# Editing a minibinder against orotate phosphoribosyltransferase

The target is orotate phosphoribosyltransferase from the DPANN group.

Target sequence: MQSSRHQIARTLLRIGAVTLSPDKPYLYVSGGRGPIYCDNRLLLGYPHDRNYVRDQFIELMQRNHLDCDVIAGIATAGIPHAAWLADKLNKPMVYVRSAAKQHGKQNIIDGPLAAHQRVILIEDLINTGASSIAAADAVRGAGGIVVACVAIMTYNLVTAKEAFAQAKCPLFTLTDIEALLDVALQEKRITPAQRDLVLRWQQDPPNWAKKEGFA

Starting binder: MRIVIDLSNVSEAELRRFFAQLREREAAGDLEILDPQGANPSGNIELEINPDVELDIPPAARVRLLAR

Predicted complex (target, then binder):
Amino acid sequence: MQSSRHQIARTLLRIGAVTLSPDKPYLYVSGGRGPIYCDNRLLLGYPHDRNYVRDQFIELMQRNHLDCDVIAGIATAGIPHAAWLADKLNKPMVYVRSAAKQHGKQNIIDGPLAAHQRVILIEDLINTGASSIAAADAVRGAGGIVVACVAIMTYNLVTAKEAFAQAKCPLFTLTDIEALLDVALQEKRITPAQRDLVLRWQQDPPNWAKKEGFA
Amino acid sequence: MRIVIDLSNVSEAELRRFFAQLREREAAGDLEILDPQGANPSGNIELEINPDVELDIPPAARVRLLAR
């Protein structure tokens, strides 16, 4: 298991940016339970690892023939990675954030974006995909062309895959939950039964705790 | 101001009530939950909160202010 996908997963597990607790699942602020916790902000404290992540973004973009006029970071966790990537590629950068408006939220683009510019969105983690798709909509609303969303990691949830397909926003990621589980199994951080338990969460996160007897 | 709340000794029933309070206060703009999915694996949750806001903190929780 020597792929770049597995190397990124190994890094995230090693620094503790991703942790697994399948038998004592996390209680999320949303009220749901899940066996995985991802906080990739820990990469900010590891310059060598975050530079590797930047270089892997570049390699992923080259391999998939992704080119753009502007790099857009999705606030907040995507912004630092977008900045490092844009600096290395010598490309303009913007970022997309949400802001409160009367009776609702809207996404705001900070920085110059002109109509017909090709934009690659940079995100940290793809959970449901809602924030990334909202950012893609903001770029399109400004007249930009969304080439793709590129993220460090995805849970590969069925609903996220469907959402990106429906939005016609291609998604590419450096790693995913499957690679992370492969590494965790190889390093004996989890057993095969625990791996299967996490995969069942992936298939149906809202009902998983009840089905498995945690709720 | 930024605070860290240690929730590791709080019962699940109290945690669910506290998280519901946090969601309501965040929706009202009174605070921001800084941890991406909630309390981190160490059992801590970090909040950015307006100084005038009062929270019903679970009795078993411990609160620390972070220096700027």

All structures and binding effects here are computational predictions, with no experimental measurements behind them.

## The binder's helix and central loop

Problem: What does E to H at position 12, in the binder's helix, do?

Solution: Predicted affinity falls. Glutamate forms a salt bridge with target R33, whereas histidine only grazes that residue and target L27. A mostly neutral ring is probably a poor substitute for a negative charge beside arginine. The starting design remains the incumbent.

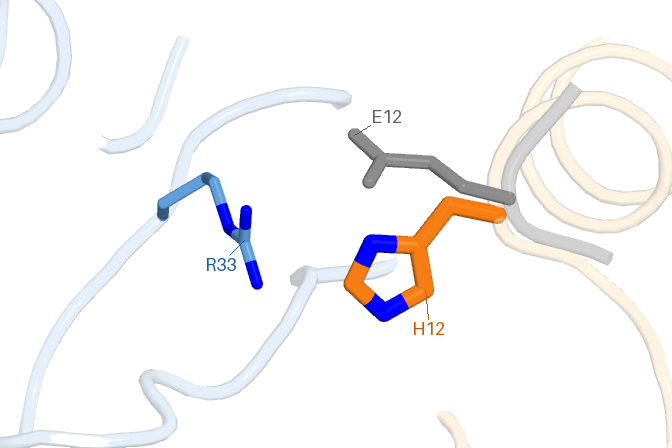
E to H at position 12 beside target R33, with the old side chain gray, the new one orange and target residues blue. Here and below, any dashes link polar atoms that lie close in one sampled model; the text goes by what most predictions agree on, which may be fewer bonds.

Problem: How does D to S at position 35, in the central loop, fare?

Solution: Computed binding goes up, and this candidate becomes the incumbent. Aspartate makes a salt bridge with target R41 but also sits near the negative target D39. Serine only brushes target Y37 and R41, and binder L34 loses its backbone hydrogen bond to R41. Relief from repulsion may outweigh both lost bonds.

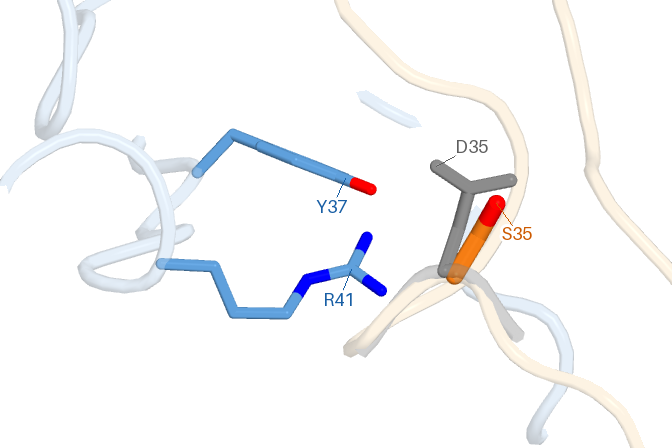
D to S at position 35, with target Y37 and R41.

Problem: Further along the loop, what comes of A to P at position 39?

Solution: The edit brings a predicted gain and joins S35 in the incumbent. Alanine has slight contact with target Y37, and proline adds a light touch on target L27. Binder I33 takes over from binder R23 in packing against target V29. These small shifts explain little, but proline restricts the backbone and may steady the loop in its bound shape.

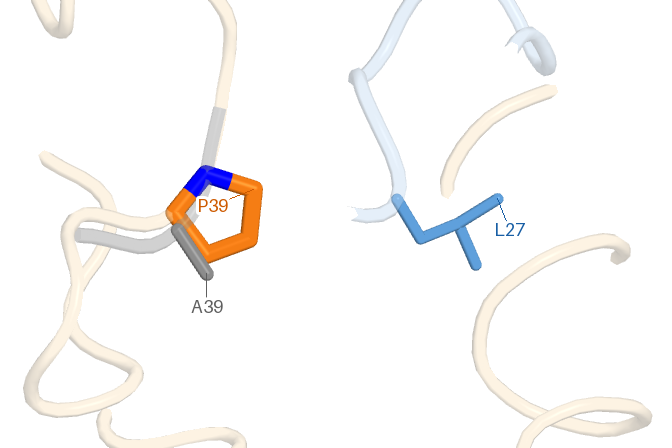
A to P at position 39, with target L27.

Problem: What happens with L to Q at position 15, in the helix?

Solution: Predicted affinity holds level, so the incumbent stays. Leucine rests against target L27, which the more polar glutamine hardly reaches, and binder I33 loses its packing on target V29. Neither hydrophobic contact seems essential.

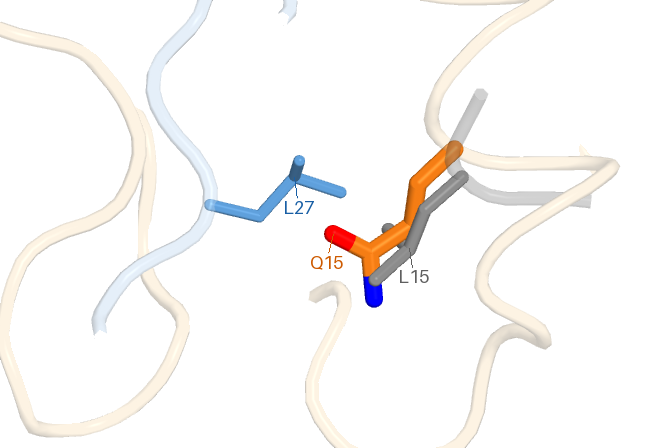
L to Q at position 15, with target L27.

Problem: How does the loop respond to Q to Y at position 37?

Solution: The candidate is disfavored by the calculation. Glutamine hydrogen bonds to target Y28, Y155 and the backbone of C38. Tyrosine keeps the Y155 bond, the backbone pairing with target V29 and the packing on target Y28 and Y37, and it now leans on C38. However, the bonds to Y28 and C38 disappear, as does binder E46's salt bridge with target R41. An amide, with separate donor and acceptor groups, probably suits this site better than a bulky ring.

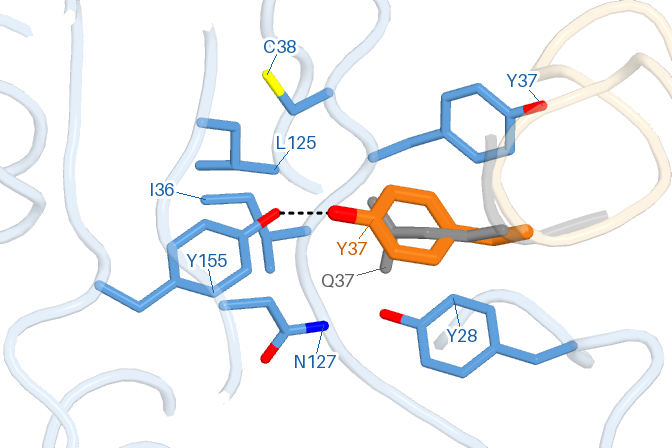
Q to Y at position 37, among target residues including Y28, Y37, C38 and Y155.

## Around the binder's third strand and the interface rim

Problem: What is the effect of I to P at position 45, in the third strand?

Solution: The predicted loss is large. Isoleucine only skims target V29, and proline has no lasting target contact. Yet binder Q37 loses its hydrogen bond to target Y28 and its backbone pairing with V29. Proline lacks the backbone NH used in strand pairing, so it may distort the fold that supports the loop.

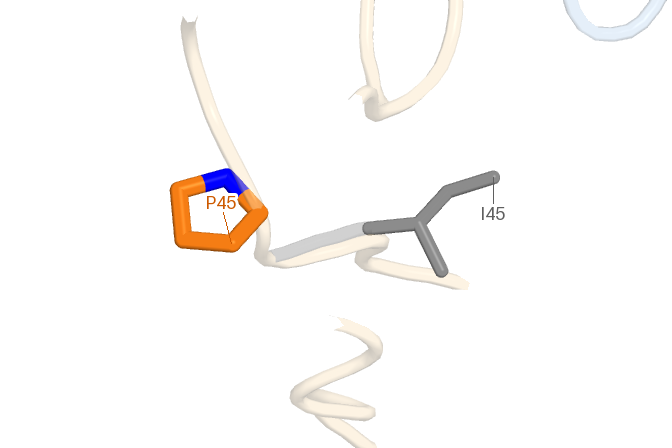
I to P at position 45, with the old binder laid onto the new pose.

Problem: Does P to V at position 36, in the loop, make a difference?

Solution: Computed binding is about the same, although the binder shifts on the target. Proline lies against target D39, while valine lightly touches target V29. Binder Q37 trades its contacts with target Y28 for a hydrogen bond to target Y37 and packing on D39. Binder R23 gains a bond to the backbone of target S30, and binder I33 slips off V29. The exchanges appear to balance, and the incumbent keeps proline.

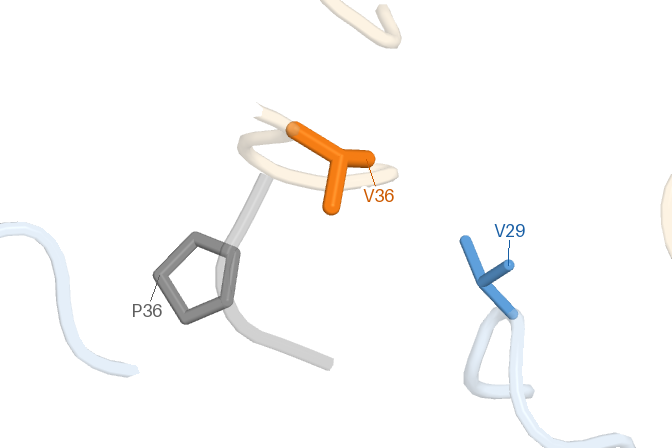
P to V at position 36 near target V29, with the old binder laid onto the new pose.

Problem: What does E to D at position 26, in the helix, bring?

Solution: There is no clear predicted change, and the edit is dropped. Glutamate has no stable target partner, while aspartate forms a salt bridge and a backbone hydrogen bond with target K105. Such pairs may be worth little where water competes for them.

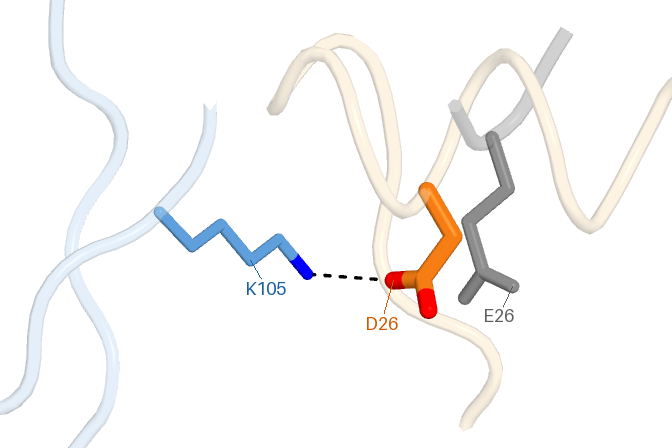
E to D at position 26, with target K105.

Problem: Near the binder's C terminus, what follows from A to P at position 67?

Solution: The calculation is indifferent, so alanine stays. Neither residue makes sustained contact with the target, and stiffening this tail presumably leaves the interface undisturbed.

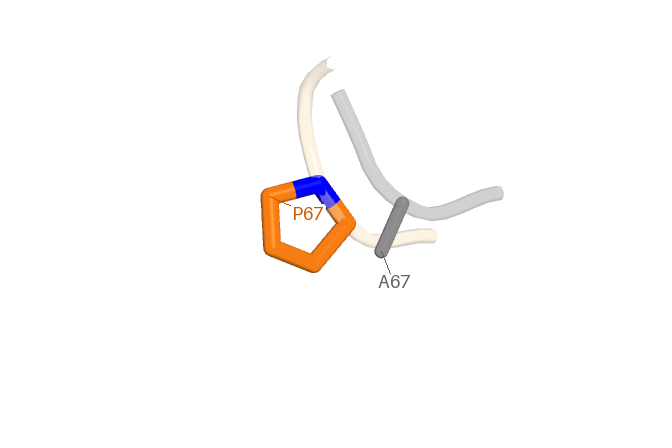
A to P at position 67, with no target residue close enough to draw.

Problem: How does E to D at position 12 compare with the incumbent?

Solution: Predicted affinity is essentially unchanged, and glutamate is retained. The shorter acid still forms the salt bridge with target R33, and binder R16 adds a hydrogen bond to the backbone of target A215. Charge seems to matter more than length here.

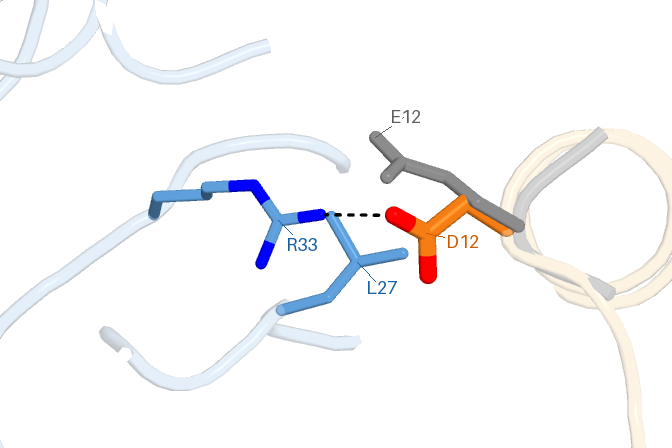
E to D at position 12, with target L27 and R33.

Problem: What about N to E at position 44, in the third strand?

Solution: Computed binding stays level, and the edit is not kept. Neither side chain engages the target consistently, so the added charge apparently finds nothing to act on.

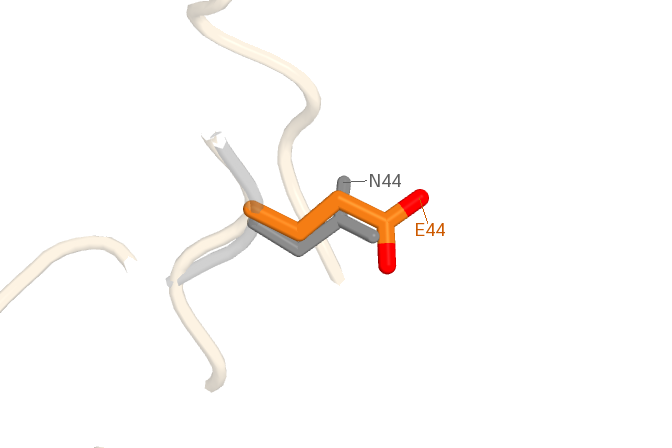
N to E at position 44, with no target residue close enough to draw.

## Where the binder's second strand meets the loop

Problem: What results from L to Q at position 34?

Solution: The candidate shows neither a predicted gain nor a loss, leaving the incumbent in place. Leucine makes only glancing contact with target R41, and glutamine restores the starting design's backbone hydrogen bond to it. That bond seems to contribute little, consistent with its loss being tolerated when S35 arrives.

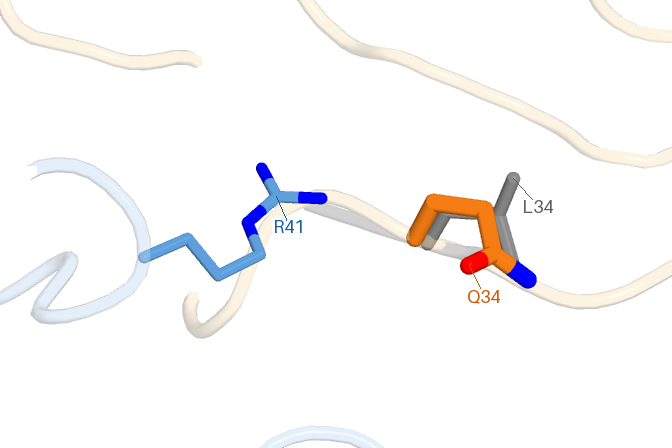
L to Q at position 34, with target R41.

Problem: How does I to V at position 33, in the second strand, turn out?

Solution: Predicted affinity is much as before, and isoleucine stays. Valine is one carbon smaller and loosens the packing on target V29, but binder R23 settles against V29 again, which may compensate.

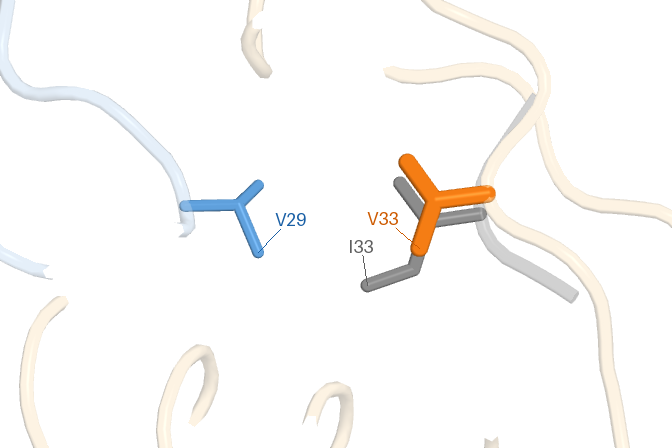
I to V at position 33, with target V29.

Problem: Where does S to I at position 35 lead?

Solution: Computed binding goes down. Serine scarcely meets the target, while isoleucine presses against target Y37, D39 and R41, and binder P36 loses its packing on D39. New contacts from binder R23 to target V29 and from binder Q37 to the backbone of target I36 do not offset the cost. A branched, greasy side chain may crowd the charged D39 and R41 and screen them from water.

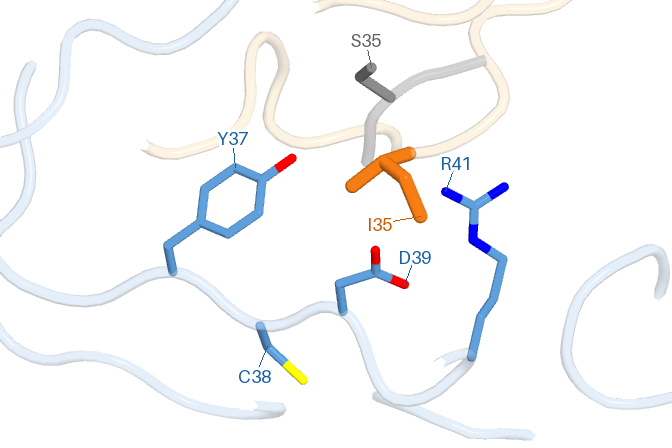
S to I at position 35, with target Y37, C38, D39 and R41.

## The helix and loop around target L27

Problem: What does the calculation make of E to L at position 12?

Solution: It is disfavored. Leucine packs against target L27 and A215 but gives up the salt bridge with target R33. Binder Q37 also loses its bond to target Y28, although it and binder R16 each gain a bond to the target's backbone. Together with histidine and aspartate, this suggests that position 12 needs an acid.

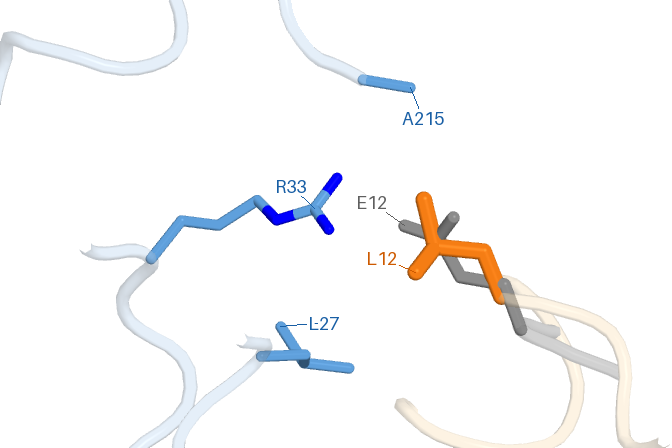
E to L at position 12, with target L27, R33 and A215.

Problem: What is the outcome of R to S at position 16, in the helix?

Solution: Predicted affinity falls. Arginine lies along target L27 and hydrogen bonds to the backbone of target G31, despite the nearby positive charge of target R33. Serine removes that repulsion but hardly reaches L27 and loses the G31 bond. Arginine's reach appears to be worth the unfavorable neighbor.

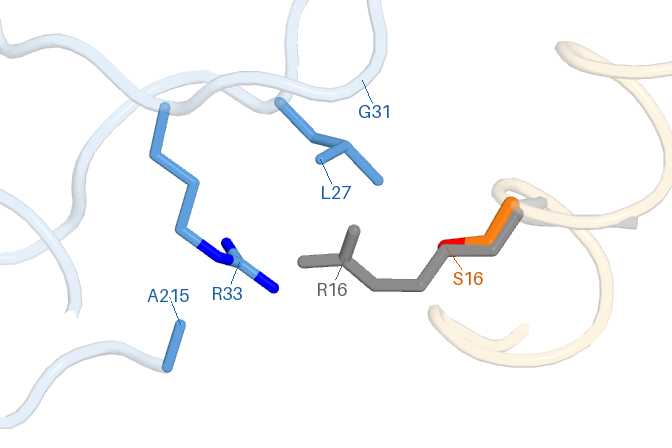
R to S at position 16, with target L27, G31, R33 and A215.

Problem: And R to E at position 16?

Solution: The result is a predicted loss. Glutamate turns the repulsion with target R33 into a salt bridge, but it keeps neither the packing on target L27 nor the bond to target G31. Since serine lacks both too, those contacts probably matter more than matching charges.

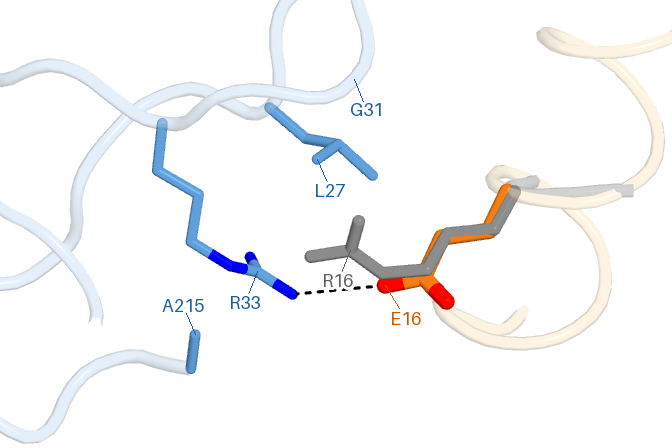
R to E at position 16, with target L27, G31, R33 and A215.

Problem: In the loop, how does G to I at position 38 perform?

Solution: Computed binding goes down sharply. Glycine's backbone hydrogen bonds to target Y37, whereas isoleucine loses that bond and packs on target V29. Binder I33 leaves V29 and binder Q37 loses its bond to target Y28, though binder R23 gains one to the backbone of target S30. The loop likely needs glycine's small size or its unusual backbone angles.

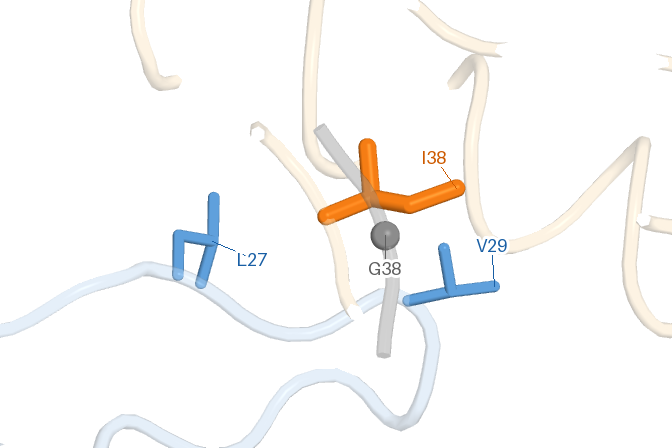
G to I at position 38, with target L27 and V29.

## What this target wants

The best design carries two edits, D to S at position 35 and A to P at position 39. Together they give a large predicted gain over the start, with a confidently modelled interface.

Final binder: MRIVIDLSNVSEAELRRFFAQLREREAAGDLEILSPQGPNPSGNIELEINPDVELDIPPAARVRLLAR

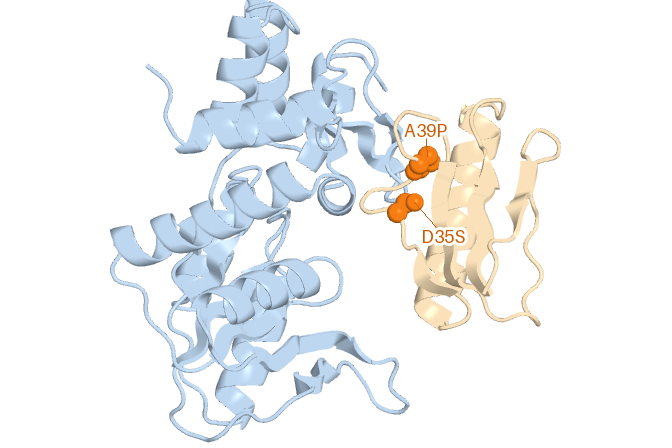
The final complex, with the target pale blue, the binder pale orange and the side chains that differ from the start as orange spheres.

On the binder's helix, the predictions favor an acid at position 12 to pair with target R33, and arginine at 16 to reach target L27 and G31. Binder F19 covers target L27, Y28 and V29, and binder R23 bonds to the backbone of V29, though neither position is varied here.

In the binder's loop, they favor small, neutral serine at 35, glutamine at 37 for its hydrogen bonds, glycine at 38 and proline at 39. Binder N40 and P41, also untested, pack against target Y37, with P41 extending to target T19 and Y26.

The predictions weigh against an acid or a bulky hydrophobe at binder position 35, tyrosine at 37, isoleucine at 38 and proline in the strand at 45. They also disfavor giving up the acid at 12 or the arginine at 16, even in exchange for new packing or a new salt bridge.